# Mutations at a nanobody interface with a UspA domain

The target is a UspA domain-containing protein, a member of the universal stress protein family, and the sequence used here may represent just one of its domains. The site centers on a strand near the C terminus, together with neighboring loops and helices. The binder is a 124-residue nanobody (VHH). All structures and effects on binding described here are computed, and none is measured.

Target sequence: MVFADVLSLVMFREILVPTDGSEGARRGVEHALDIGEKYGARIHTLYVVDEGVYATPALSGGELFLEELQDSGEIACEEIVSAAVDRGLDAVSHCVRGTPHREIVDYADEHDIDLIVIGKHGVAGHRHQHLGSCTDRVVRMAGVPVLPV

Starting nanobody sequence: QVQLQESGGGLVQAGESLRLSCAASGGTSSINAMGWFRQAPGKEREFVASILVKQGLPYAMDFVKGRFTISRDNSKNTLYLQMNSLKPEDTAVYYCAADLLLVLTDDEDLYDYWGQGTQVTVSS

Residues are numbered sequentially along each chain, without an antibody numbering scheme. In the starting model, nanobody CDR2 residues Leu52, Gln55, Leu57 and Tyr59 cover a largely hydrophobic surface that includes target Phe12, Pro145 and Leu147. In CDR3, Leu102 and Leu104 form backbone hydrogen bonds with target Val146, and the following residues reach target Lys120, His130 and Leu131. Every mutation is in the nanobody, and each design is made from and compared with the baseline, the best design up to that point.

## The CDR3 contacts

Asp106→Arg + Leu110→Ser is predicted to destabilize the complex greatly. In the baseline, Asp106 forms a salt bridge with target Lys120 and Leu110 rests against target Leu131, whereas the mutant cannot be placed reliably on the target. Arginine would bring like charges together and serine would remove hydrophobic surface, so either CDR3 change could be responsible.

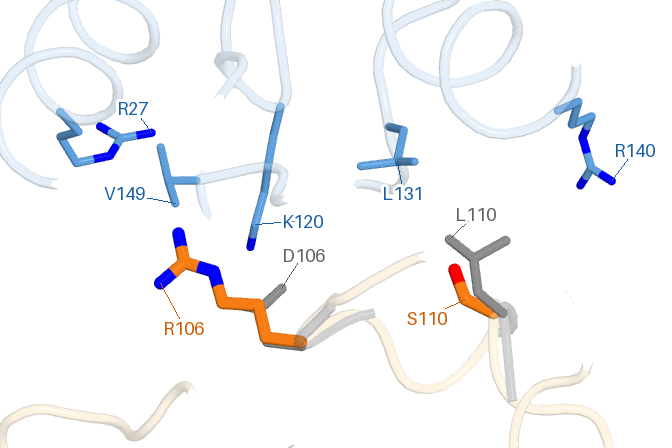
Asp106→Arg + Leu110→Ser is laid onto the baseline pose near target Lys120 and Leu131, with old side chains in gray, new ones in orange and target residues in blue. The close-ups each come from a single predicted structure, whose polar contacts are dashed; the text follows the consensus of the predictions, so the two can differ.

With Val103→Phe, the nanobody is predicted to bind much worse. This CDR3 valine sits against target Val139, Val146 and Pro148, and no dependable binding mode emerges with phenylalanine. The space probably suits a compact hydrophobic side chain and is too small for a ring.

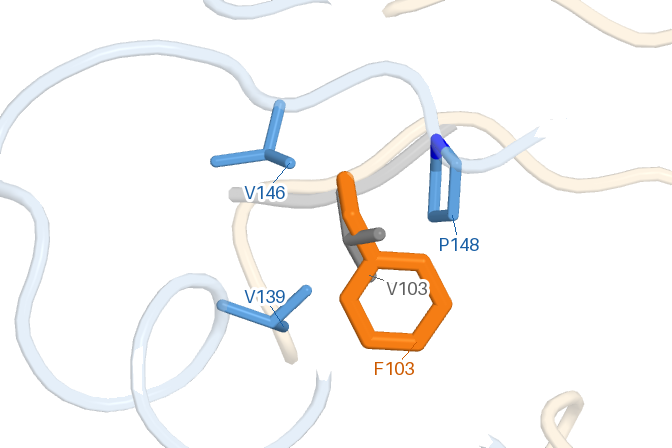
Val103→Phe is shown with target Val139, Val146 and Pro148.

Asp107→Lys is also predicted to bind far worse. The aspartate hydrogen-bonds to target His130, but the placement of the lysine mutant is uncertain. Losing a hydrogen-bond acceptor while adding positive charge near target Lys120 is a plausible cause.

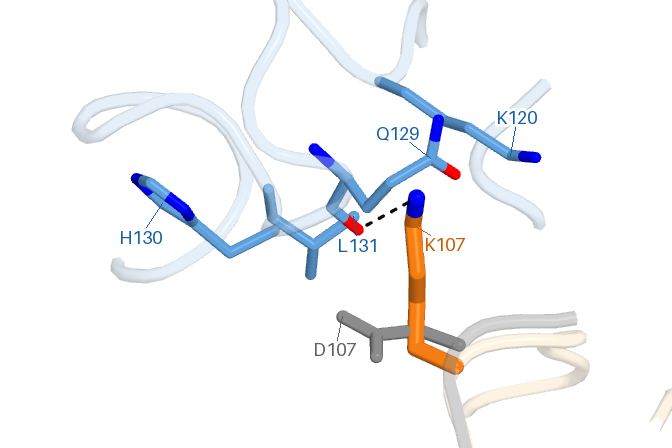
Asp107→Lys is shown beside target Lys120, Gln129, His130 and Leu131.

## The CDR2 surface and its neighbors

Tyr59→Leu is predicted to stabilize the complex and becomes the baseline. Tyrosine contacts target His31 and Leu147, while leucine retains only Leu147. Nanobody Gln55 also loses target Met11, and Val103 loses target Val146. These losses do not explain the gain, although a smaller side chain may let CDR2 settle more comfortably.

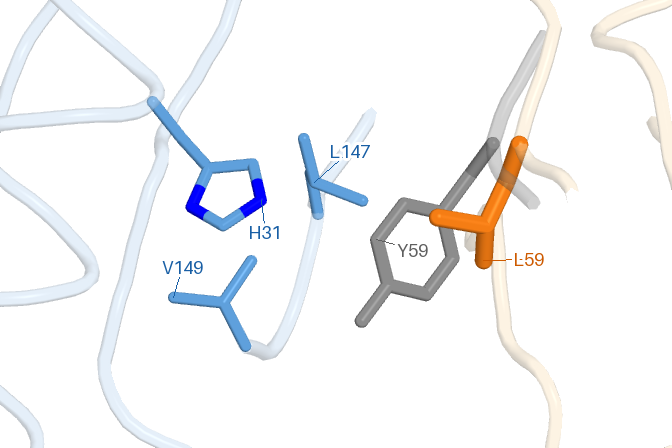
Tyr59→Leu is shown with target His31, Leu147 and Val149.

A large destabilization is predicted for Leu57→Arg + Leu101→Phe. Leu57 in CDR2 lies against target Phe12, Ile35 and Leu115, and Leu101 in CDR3 touches target Val139. The mutant has no well-defined position. Burying a charge among hydrophobic residues is likely to be costly, but the bulkier Phe101 may contribute too.

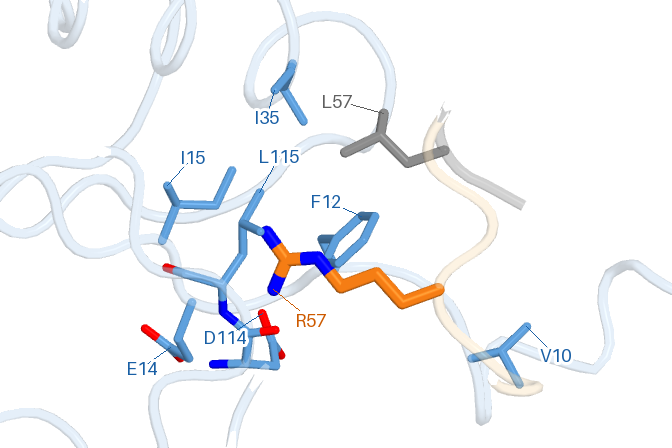
Leu57→Arg is laid onto the baseline pose near target Phe12, Ile35 and Leu115.

## Along the target strand and the His130 loop

The design carrying Asp107→Tyr + Glu108→Arg is predicted to bind better, and both CDR3 mutations are retained. In the current baseline, Asp107 only grazes target His130 and Leu131. Tyrosine lies against both and extends to target Lys120 and Gln129. Glu108 has no persistent contact, Arg108 brushes target Gln129, and nanobody Gln55 regains target Met11. A broad, uncharged ring plausibly suits this loop, though the two mutations are not tested separately.

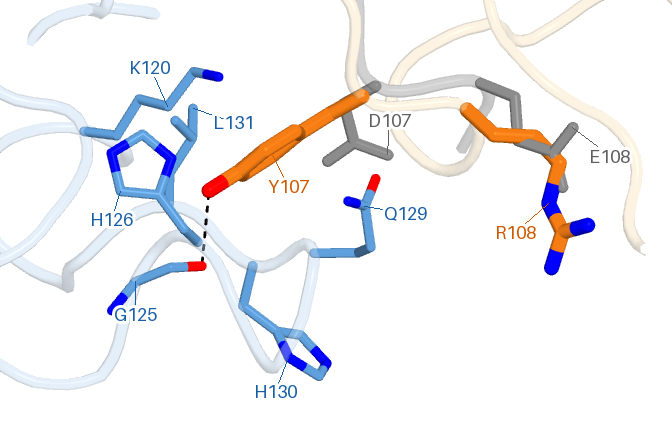
Asp107→Tyr + Glu108→Arg is shown with target Lys120, Gln129, His130 and Leu131.

Leu104→Phe is predicted to destabilize the complex severely. Leu104 hydrogen-bonds through its backbone to target Val146 and rests its side chain on target Leu147. The mutant yields no trustworthy model of the complex, perhaps because a rigid ring cannot fit while the two backbones stay paired.

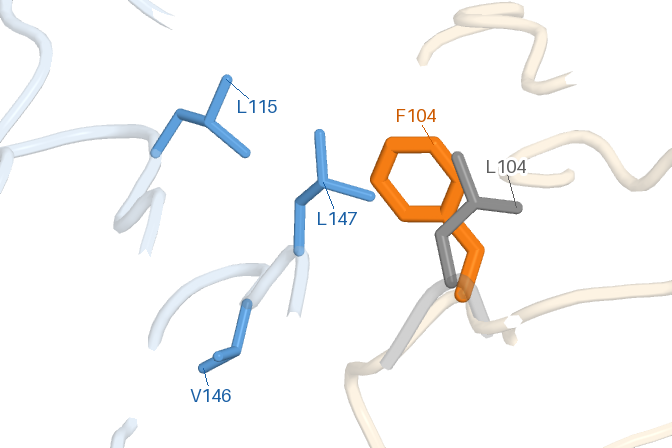
Leu104→Phe is shown near target Leu115, Val146 and Leu147.

For Gln55→Met + Val103→Trp, the prediction is much worse binding. Gln55 in CDR2 contacts target Met11, Phe12 and Pro145, while Val103 contacts target Val139 and Pro148. The mutant's contacts cannot be assigned reliably. Tryptophan probably crowds position 103, as phenylalanine appears to, leaving the effect of Met55 unknown.

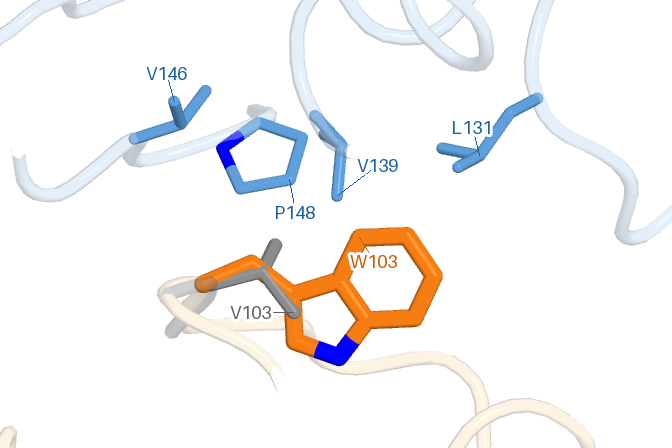
Val103→Trp is shown with target Leu131, Val139, Val146 and Pro148.

Gln55→Val + Leu104→Trp is likewise predicted to bind far worse. The mutations alter the same CDR2 contact and the residue beside target Val146 and Leu147, and no convincing arrangement of the two proteins results. A poorly fitting ring at 104 would agree with the phenylalanine result, although the shorter Val55 may add to the loss.

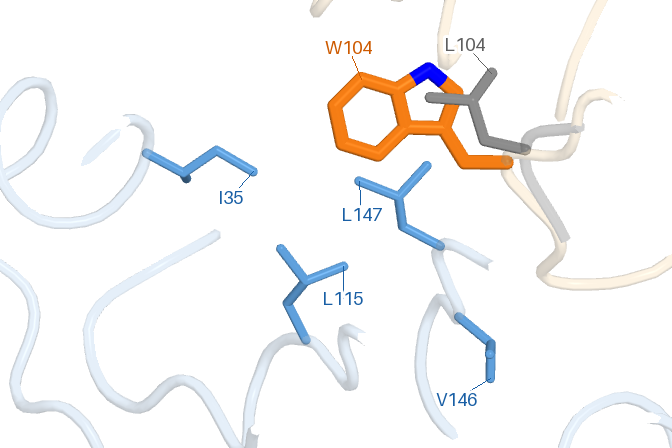
Leu104→Trp is shown near target Ile35, Leu115, Val146 and Leu147.

Leu110→Tyr is predicted to stabilize the complex and joins the baseline. Leucine only touches target Leu131. Tyrosine preserves that contact and adds hydrogen bonds to the Leu131 backbone and to target Asp136, while nanobody Tyr107 gains target His121. The improvement probably reflects a side chain that offers both a hydrophobic ring and a polar hydroxyl to this mixed surface.

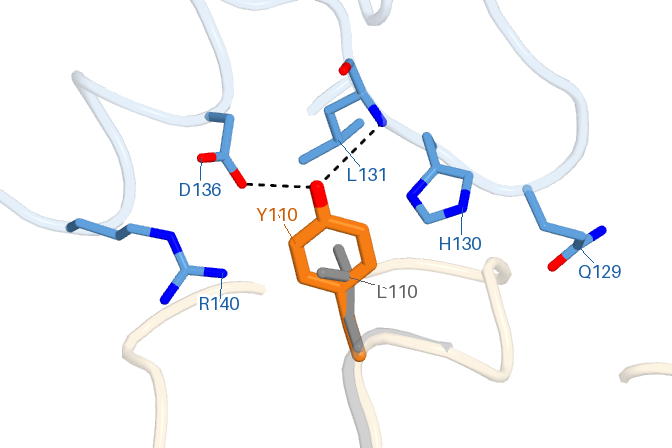
Leu110→Tyr is shown with target His130, Leu131, Asp136 and Arg140.

Leu104→Tyr is predicted to bind much worse. The leucine's contacts with target Val146 and Leu147 give way to an unresolved binding mode. Like the other aromatic residues tried here, tyrosine seems to have the wrong shape for this spot on the strand.

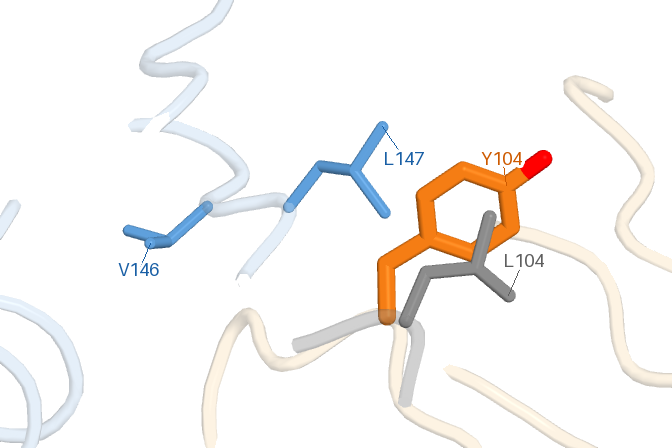
Leu104→Tyr is shown beside target Val146 and Leu147.

## Around Phe12, Pro145 and the flanks of CDR3

Leu57→Lys + Leu102→Asn is predicted to destabilize the complex greatly. Leu57, which in this baseline contacts only target Phe12, is replaced by a lysine that touches target Leu9. Asn102 keeps the backbone hydrogen bond to target Val146 and the contact with Pro145, but loses the leucine's contacts with Gly143 and Val144. The nanobody shifts, bringing its Leu59 onto target Phe12. Both mutations put polar groups on nonpolar surfaces, and backbone pairing apparently cannot compensate.

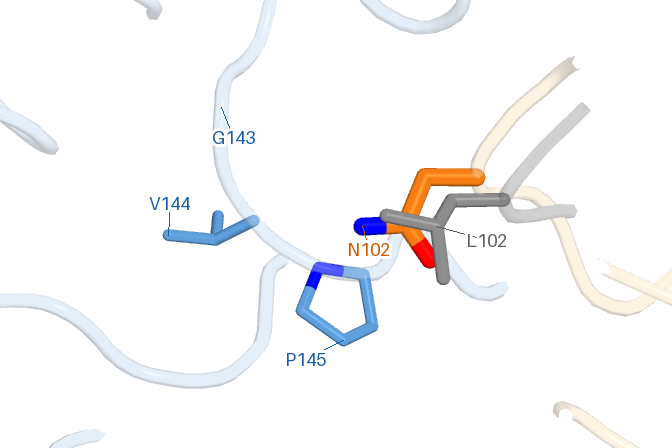
Leu102→Asn is shown with target Gly143, Val144 and Pro145.

Leu104→Met gives a design predicted to bind far worse. Methionine retains both the backbone bond to target Val146 and the contact with target Leu147, while nanobody Tyr107 loses target His121. So small a change in contacts does not account for so large an effect. Together with the aromatic results, it suggests that leucine's branched shape matters beyond hydrophobicity alone.

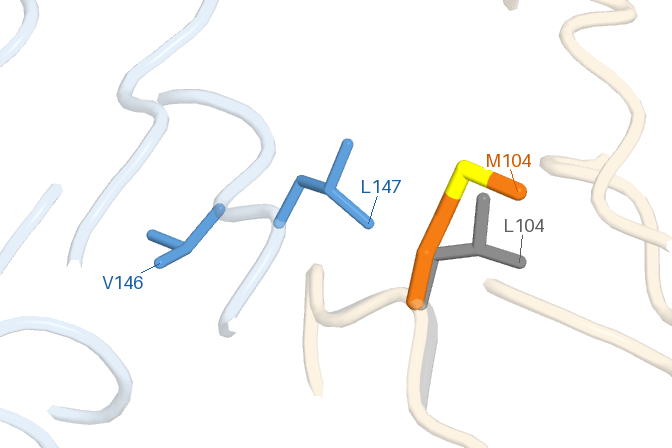
Leu104→Met is shown beside target Val146 and Leu147.

The CDR2 pair Leu52→Met + Leu57→Gly is predicted to destabilize the complex. Met52 stays on target Pro145, but Gly57 gives up target Phe12 and only skims Met11. The nanobody moves, so that its Leu59 reaches target Phe12 and its Gln55 leaves that residue. Removing the side chain at 57 is the likelier cause, though Met52 is not tested alone.

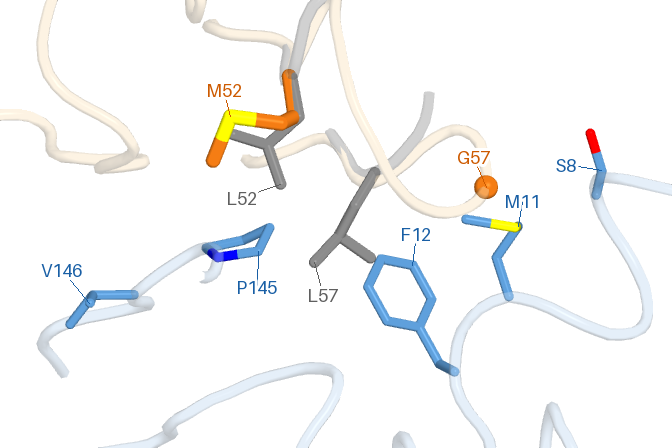
Leu52→Met + Leu57→Gly is shown near target Met11, Phe12 and Pro145, with the baseline nanobody laid onto the new pose.

With Leu57→Ile + Leu102→Ile, the nanobody is predicted to bind worse. Ile57 still touches target Phe12, but nanobody Gln55 no longer does. Ile102 keeps target Val144, Pro145 and the backbone bond to Val146 while losing Gly143, and nanobody Tyr107 gains a hydrogen bond to the backbone of target His128. Moving the side-chain branch closer to the backbone may disturb the fit at either position.

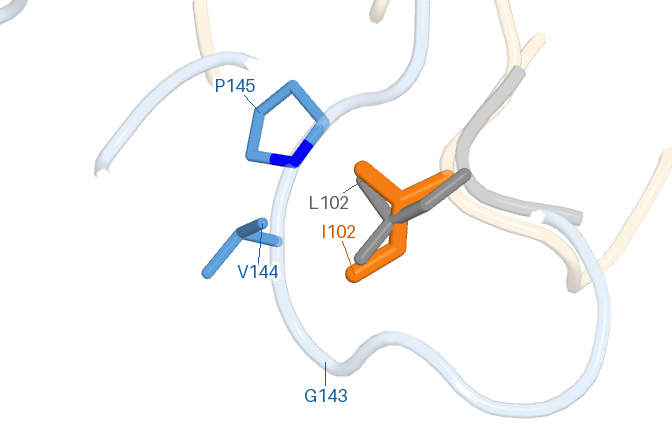
Leu102→Ile, here paired with Leu57→Ile, is shown with target Gly143, Val144 and Pro145.

Asp99→Ala + Leu102→Ile is predicted to stabilize the complex and becomes the baseline. Here Ile102 keeps all the leucine's contacts, with target Gly143, Val144, Pro145 and the Val146 backbone. Neither residue at CDR3 position 99 contacts the target persistently, so contacts do not explain the gain, and alanine may act through the loop's conformation. The result casts suspicion on Ile57 in the preceding design, although Ala99 could instead be offsetting a cost of Ile102.

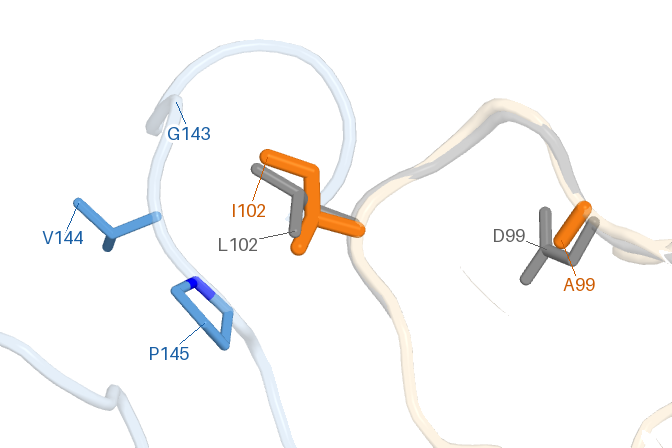
Asp99→Ala + Leu102→Ile is shown with target Gly143, Val144 and Pro145.

Much worse binding is predicted for Leu101→Met + Asp106→Ala. Methionine preserves the contacts with target Val139 and Arg140, but alanine loses the salt bridge to target Lys120 and makes only a glancing contact with target Gln129. Nanobody Tyr107 loses target His121, while Gln55 gains target Met11 and Tyr110 gains packing and a hydrogen bond with target His130. The missing salt bridge is the most plausible cause, though Met101 may share responsibility.

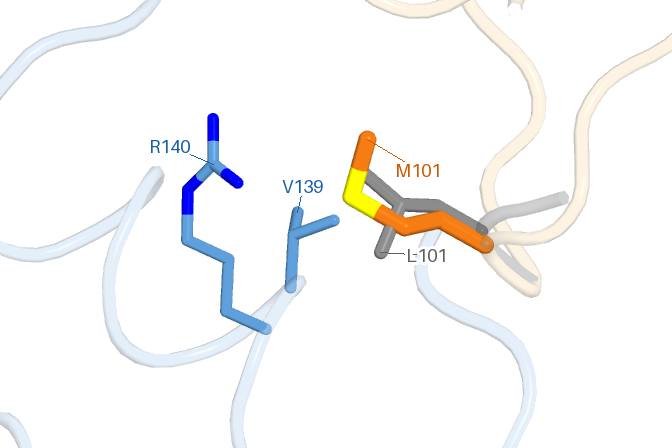
Leu101→Met is shown beside target Val139 and Arg140.

Leu104→Phe + Tyr107→Arg is predicted to destabilize the complex severely. The baseline has Leu104 on the target strand and Tyr107 against target Lys120, His121, Gln129, His130 and Leu131, whereas the mutant cannot be positioned with any certainty. Phe104 is already damaging alone, so the design says little about Arg107.

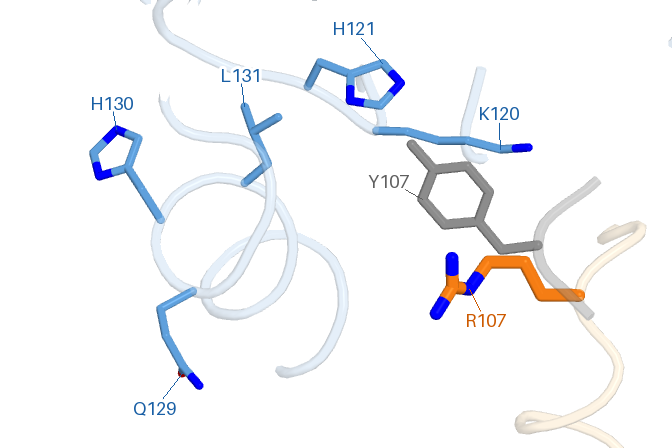
Tyr107→Arg is shown with target Lys120, His121, Gln129, His130 and Leu131.

## The interface as a whole

The best design carries Tyr59→Leu + Asp99→Ala + Leu102→Ile + Asp107→Tyr + Glu108→Arg + Leu110→Tyr and is predicted to bind far better than the starting nanobody.

Final nanobody sequence: QVQLQESGGGLVQAGESLRLSCAASGGTSSINAMGWFRQAPGKEREFVASILVKQGLPLAMDFVKGRFTISRDNSKNTLYLQMNSLKPEDTAVYYCAAALLIVLTDYRDYYDYWGQGTQVTVSS

Its interface is modelled with confidence. In this model, nanobody Thr105 also touches target Pro148, and Arg108 lies against target Gln129 and hydrogen-bonds to it through its own backbone. Leu59 has no persistent target contact.

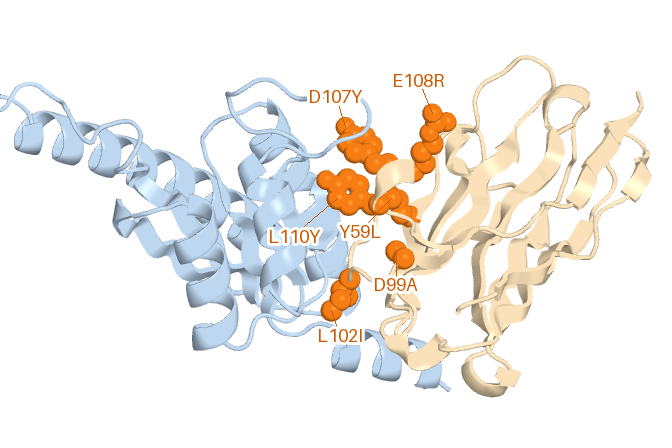
The final complex is shown with the target in pale blue, the nanobody in pale orange and side chains that differ from the start as orange spheres.

The predictions favor a CDR3 that pairs its backbone with target Val146 through positions 102 and 104 and presents closely fitting aliphatic side chains. These are leucine or isoleucine at 102 over target Pro145, valine at 103 against target Val139 and Pro148, and leucine at 104 on target Leu147. Leu101 covers target Val139 and Arg140. Farther along CDR3, the favored residues are aspartate at 106 opposite target Lys120, tyrosine at 107 against the His130 loop, accompanied by Arg108, and tyrosine at 110 bonding to target Leu131 and Asp136. In CDR2, the predictions favor leucine over tyrosine at 59 and support keeping Leu52, Gln55 and Leu57 over target Phe12 and Pro145, although these three are changed only in combinations.

The predictions argue most clearly against aromatic residues at 103 or 104, methionine at 104 and lysine at 107. With less certainty, because the evidence comes from paired mutations, they also disfavor charge or loss of the side chain at 57, a polar residue at 102 and removal of the acidic group at 106.